# Comparing nanobody variants against the kinase RsbW

The target is the serine/threonine-protein kinase RsbW from Actinomycetes.

Target sequence: MAGERYRLTGFAMPEGLDELHDLLERAAAEDDTVDPTDLMLFETAVIEIASNVVKHGEPAGGVRWRFDLGITDTDLEATLHDDGQEFEGEVDRAMPDLDAEGGRGLALASSMLDELAYAREDDGNVWRMVKHRAERPEEG

Starting nanobody: QLQLVESGGGLVQAGGSMRLSCAASGSVEYYVVGWHRQAPGKQRELVAAINRYGTYYDDSVKGRFTISRDNTKNTVYLQMNSLKVEDTAVYYCARNLPGRPDTFYWGQGTQVTVSS

The predicted pose of the binder on its target:
Amino acid sequence: MAGERYRLTGFAMPEGLDELHDLLERAAAEDDTVDPTDLMLFETAVIEIASNVVKHGEPAGGVRWRFDLGITDTDLEATLHDDGQEFEGEVDRAMPDLDAEGGRGLALASSMLDELAYAREDDGNVWRMVKHRAERPEEG
Amino acid sequence: QLQLVESGGGLVQAGGSMRLSCAASGSVEYYVVGWHRQAPGKQRELVAAINRYGTYYDDSVKGRFTISRDNTKNTVYLQMNSLKVEDTAVYYCARNLPGRPDTFYWGQGTQVTVSS
């Protein structure tokens, strides 16, 4: 069975974060089979990644973006495409000791997801975010 | 190691109110923090959760329970109003564990008993 799909387009600006939050809320309200803990972790991670694009996108206020959100039987998925400058950081870095520093949004997002990947494509950046849903008991 | 300490539980009559506190030895602002409960013979279930962007409530407690946080005290609260006998359980505070999805730091729990 195909999962639920949602799309948001706009600009990487603070108002765009509000729109993304509304999209995630609508998706959650339309599919009440998603474990709330999985959803809270996923939402937190997605917004942290989006916030990084808002904060660091060049030119400020001129970066276009598109979110594709998917809810399948096994996964919560999001893909963020943006046309800002290439990201030069490390995505797969092992999670640092959180007691030792202030928050790092990317590291926190990575810690809340099962997959976080970044690629630079011809027309911009692509961020892939996956949270595996909790298993359901087998029917007896 | 993060420590979570629950307090505020006890005995209360049906229709009454009670406030639970979860004091953390580290930050709660940027994490998912939840209150879970486990009634005798039942599985532990999520009751309410909070992150920096919003809150979640189980349908059985919506409108009666309110989760909130005080980031300056690293404390998360659960205000429970209009308590029912069915709310009787051990209540646990949990915060997500960085670097390990689906893994949480757990408190020791506090008993809430609602008498009719």

Every structure here comes from a model, and every effect on binding is predicted from those structures rather than measured.

1. The first candidate combines R52Y and Y53S in CDR2. The binder's R52 forms a salt bridge with target E48, while Y53 hydrogen-bonds to that glutamate and lies against target T44 and I47. This form is predicted to perform far worse than the starting design, which remains the incumbent. No reliable binding pose emerges. Losing both a complementary charge and a well-placed ring is a plausible cause, though the swaps cannot be judged separately.

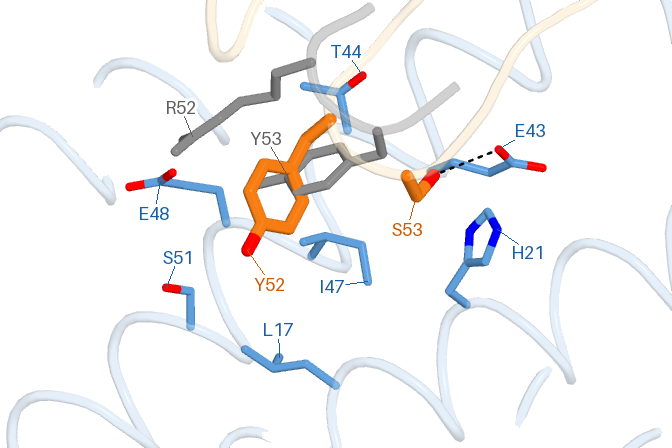
R52Y and Y53S near target T44, I47 and E48, with old side chains gray, new ones orange and target residues blue. In every panel, a dashed line is a polar contact in that particular model; only those that persist from model to model count as bonds in the text.

2. G54R replaces a CDR2 glycine that only grazes target M40. As a result, a great deal of predicted affinity is gained, and this candidate becomes the incumbent. R54 rests against target M40 and E43 and forms a salt bridge with E43, which also gains a hydrogen bond from binder N51. Arginine probably suits the site because its long stem covers the methionine while its charged tip reaches the glutamate.

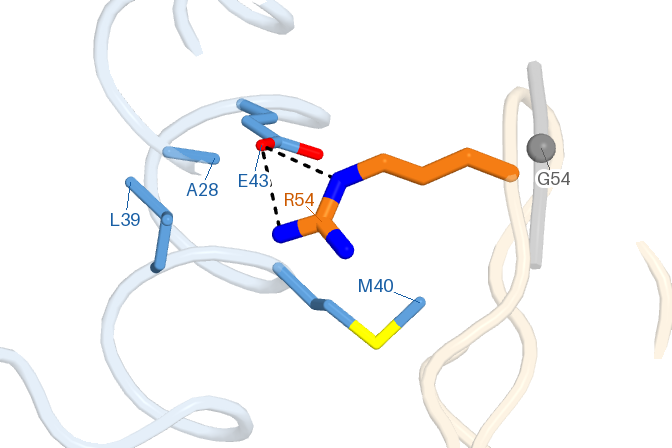
G54R with target L39, M40 and E43.

3. N96P alters a CDR3 asparagine that sits against target L41. The modelled interaction loses much of its strength relative to the incumbent, and the binder cannot be placed with confidence. Proline restricts the backbone and lacks an amide hydrogen, so it may distort the base of the loop.

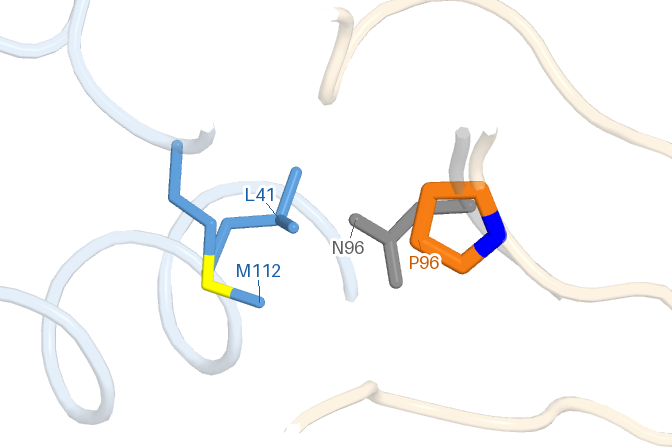
The N96P variant laid onto the incumbent's pose, beside target L41 and M112.

4. Y30S in CDR1 comes with Y56F in CDR2. Binder Y30 contacts target R104 and L108, hydrogen-bonding to the arginine, and binder Y56 leans on target P36. Predicted affinity turns out about unchanged, so the incumbent stays. S30 only brushes target T44, L108 and M112, while F56 keeps the contact with P36. Neither the ring at 30 nor the hydroxyl at 56 appears essential.

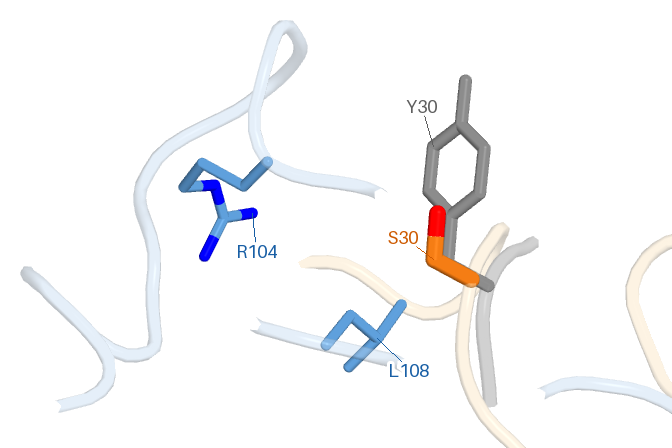
Y30S with target R104 and L108.

5. I50M changes a CDR2 isoleucine that has only marginal contact with target M40. If this swap is made, binding is expected to be comparable, and the incumbent is retained. M50 is just as peripheral, although binder Y53 now meets target E43 and binder R54 meets target L39. These added contacts bring no evident benefit.

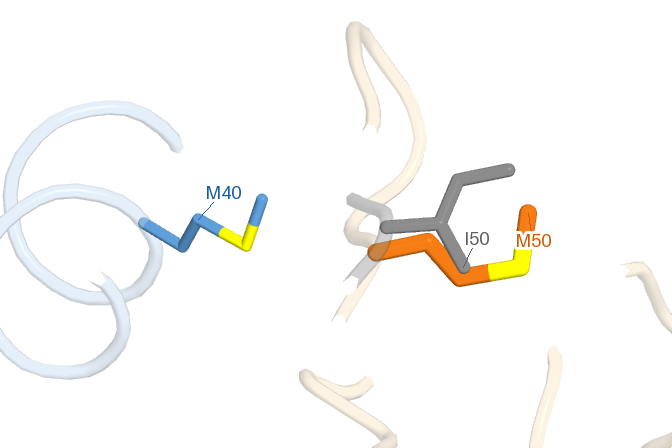
I50M beside target M40.

6. L97Q and F104W both fall in CDR3, where L97 skims target S111 and F104 rests on target T37. Following these swaps, the target is predicted to be bound better, and both join G54R in the new incumbent. Q97 still skims S111, W104 stays on T37, and the binder's framework residue L46 now reaches T37 too. The larger ring may fill this region better, or glutamine may suit a position that is probably exposed; neither swap is tested alone.

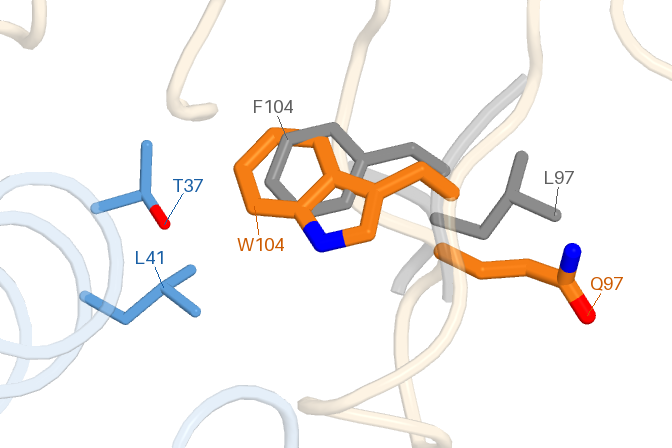
L97Q and F104W with target T37 and L41.

7. R100L exchanges a CDR3 arginine, in faint contact with target S111, for an uncharged side chain. In the model, this form performs on a par with the incumbent and is not adopted. L100 is similarly distant from S111, which suggests that the charge here contributes little.

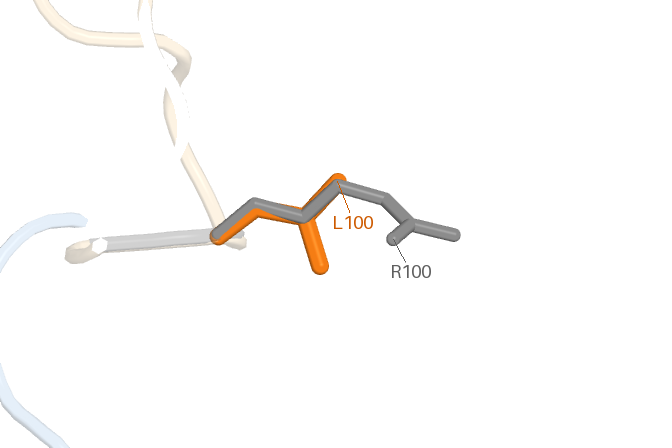
R100L, with no target residue near enough to be drawn.

8. Y53P in CDR2 is paired with P101Q in CDR3. In the incumbent, Y53 touches target H21 and I47 and hydrogen-bonds to E48, while P101 nestles against target M112 and K131. With these swaps, much of the computed affinity is lost. Neither new residue holds a consistent contact with the target, and binder L46 leaves target T37. Giving up close-fitting rings in separate loops probably explains the drop, though each one's share is unknown.

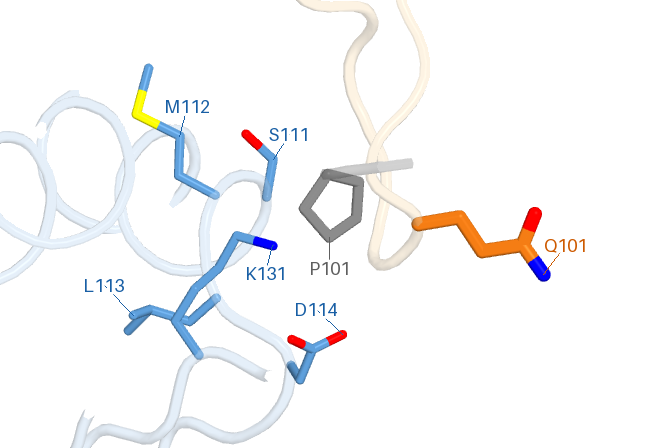
P101Q with target M112, D114 and K131.

9. N96S shortens the CDR3 side chain that meets target L41. The predicted interaction loses strength against the incumbent. S96 scarcely reaches L41, binder A49 parts from target M40, and binder Y53 parts from target H21. Serine is polar like asparagine but may be too small to support the same fit, with effects that spread to CDR2.

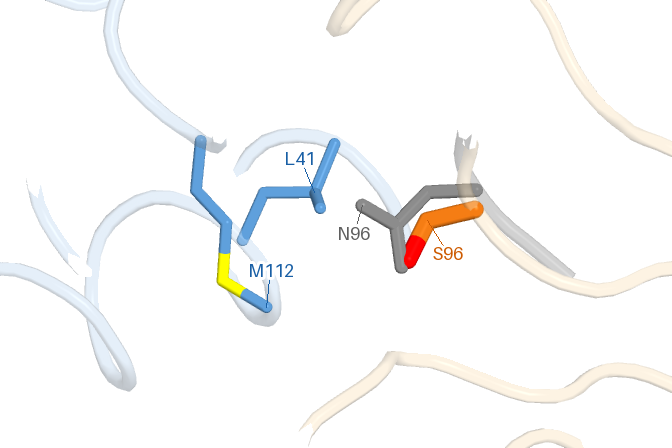
N96S with target L41 and M112.

10. N51P and Y53G both alter CDR2. Binder N51 lies against target M40 and hydrogen-bonds to its backbone, as well as to target E43 and T44; binder Y53 engages target H21, I47 and E48. Computed affinity turns out far lower than the incumbent's. No dependable pose is found. Proline cannot supply asparagine's hydrogen bonds and glycine has no side chain to pack, so together they probably undo the loop's contacts and may change its shape.

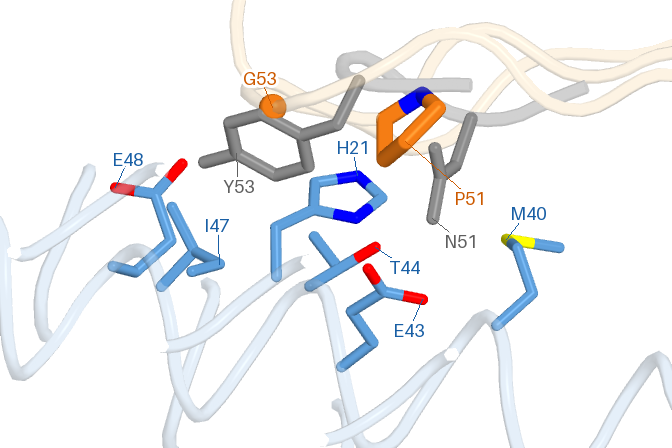
N51P and Y53G among target H21, M40, E43, T44, I47 and E48.

11. N96I and D102V make CDR3 more hydrophobic. Binder N96 contacts target L41, and binder D102 forms a salt bridge with target K131 while lying near the similarly charged target D38 and D114. With both swaps made, binding is expected to be poorer than the incumbent's. The pose shifts: I96 touches target L41, V102 touches target L41 and M112, and binder R100 gains a salt bridge to target D92 and hydrogen bonds to the backbone of target S110 and L113. However, binder P101 leaves target M112 and K131, and binder L46 leaves target T37. The new contacts apparently fail to make up for these and the lost K131 salt bridge.

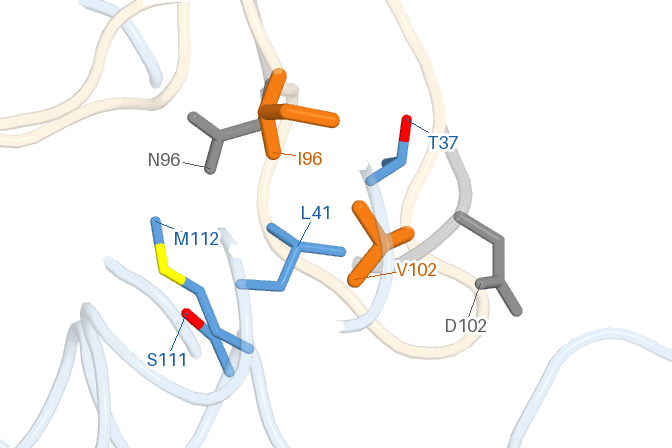
N96I and D102V near target L41 and M112, with the old binder laid onto the new pose.

12. P101Y puts an aromatic residue in place of the CDR3 proline seated on target M112 and K131. Following this swap, the target is predicted to be bound less well than by the incumbent. Y101 makes only glancing contact with K131, and binder A49 loses target M40, although binder R54 picks up target H21. The site seems to favor proline's compact, rigid shape over a longer side chain.

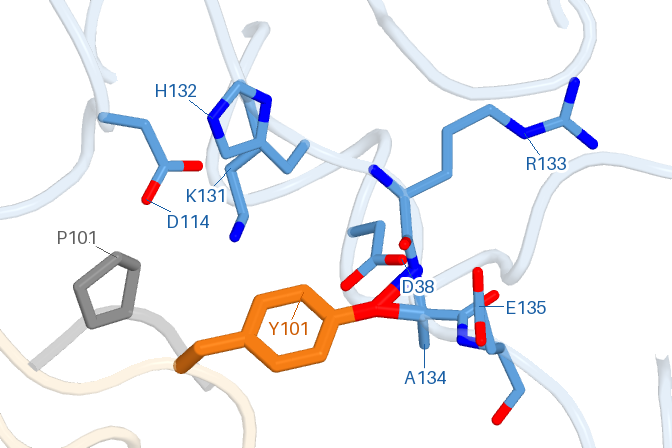
P101Y with target D38, D114, K131 and H132.

13. I50M returns, now on a binder carrying Q97 and W104, whose I50 still hardly reaches target M40. This form is predicted to perform better than the incumbent and takes its place. M50 remains at the fringe of M40, and binder Y53 loses its hydrogen bond to target E48, so the contacts do not explain the gain. The contrast with candidate 5 suggests that a swap's value can depend on the surrounding sequence.

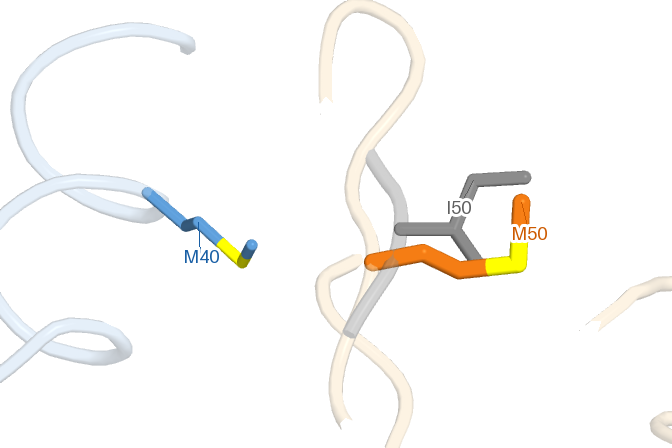
I50M next to target M40.

14. G99S adds a side chain to a CDR3 glycine whose backbone hydrogen-bonds to the backbone of target S111. The modelled interaction is weaker than the incumbent's. That bond disappears, leaving S99 in light contact with S111. Glycine may permit a backbone conformation or a close approach that serine disfavors.

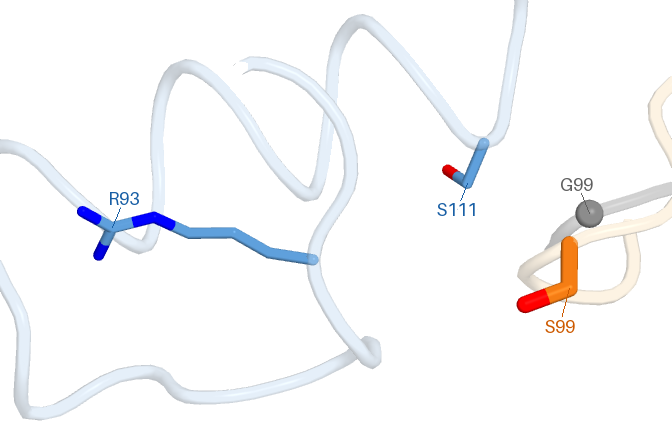
G99S with target R93 and S111.

15. Y30M in CDR1 accompanies R100Q in CDR3. Binder Y30 now lies against target G102 and L108, and binder R100 only grazes target S111. Predicted affinity is neither clearly gained nor lost, and the incumbent stands. M30 keeps the L108 contact, Q100 stays peripheral, and binder P98 loses contact with target L98. As in candidates 4 and 7, these positions appear tolerant.

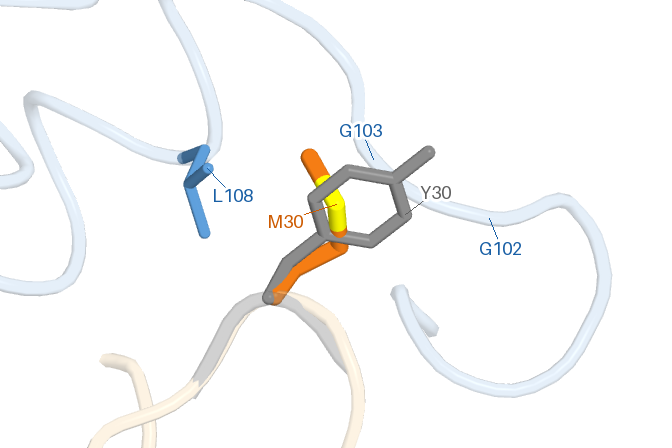
Y30M with target G102, G103 and L108.

The best design is candidate 13, which carries I50M, G54R, L97Q and F104W. Its interface is modelled with confidence, and it is predicted to bind far better than the starting nanobody.

Final sequence: QLQLVESGGGLVQAGGSMRLSCAASGSVEYYVVGWHRQAPGKQRELVAAMNRYRTYYDDSVKGRFTISRDNTKNTVYLQMNSLKVEDTAVYYCARNQPGRPDTWYWGQGTQVTVSS

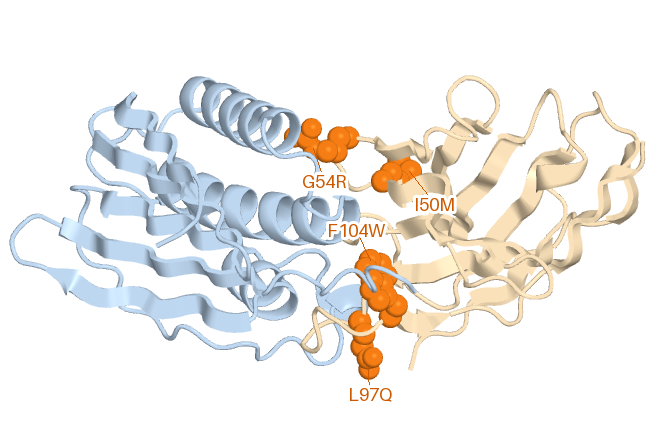
The final complex, with the target pale blue, the binder pale orange and the side chains that differ from the start as orange spheres.

Against this target, the predictions favor a CDR2 that matches the hydrophobic and acidic helix face running from target M40 to E48. The clearest gain comes from arginine at binder position 54, which covers target M40 and pairs with E43. A hydrogen-bonding N51, a positive R52 and an aromatic Y53 also look worth keeping in the binder, though they are changed only in pairs. Methionine at 50 helps in the later background, for unclear reasons.

In the binder's CDR3, the predictions favor asparagine at 96 against target L41, glycine at 99 for the backbone bond to target S111, and proline at 101 against target M112 and K131. W104, on target T37, is favored together with Q97, and D102 may be useful for its salt bridge despite its acidic neighbors. Binder positions 30 and 100 tolerate the swaps tried, and 56 accepts phenylalanine. The predictions argue against shrinking position 96, enlarging 99 or 101, making 96 and 102 hydrophobic together, and the proline-containing swaps at 51, 53 and 96.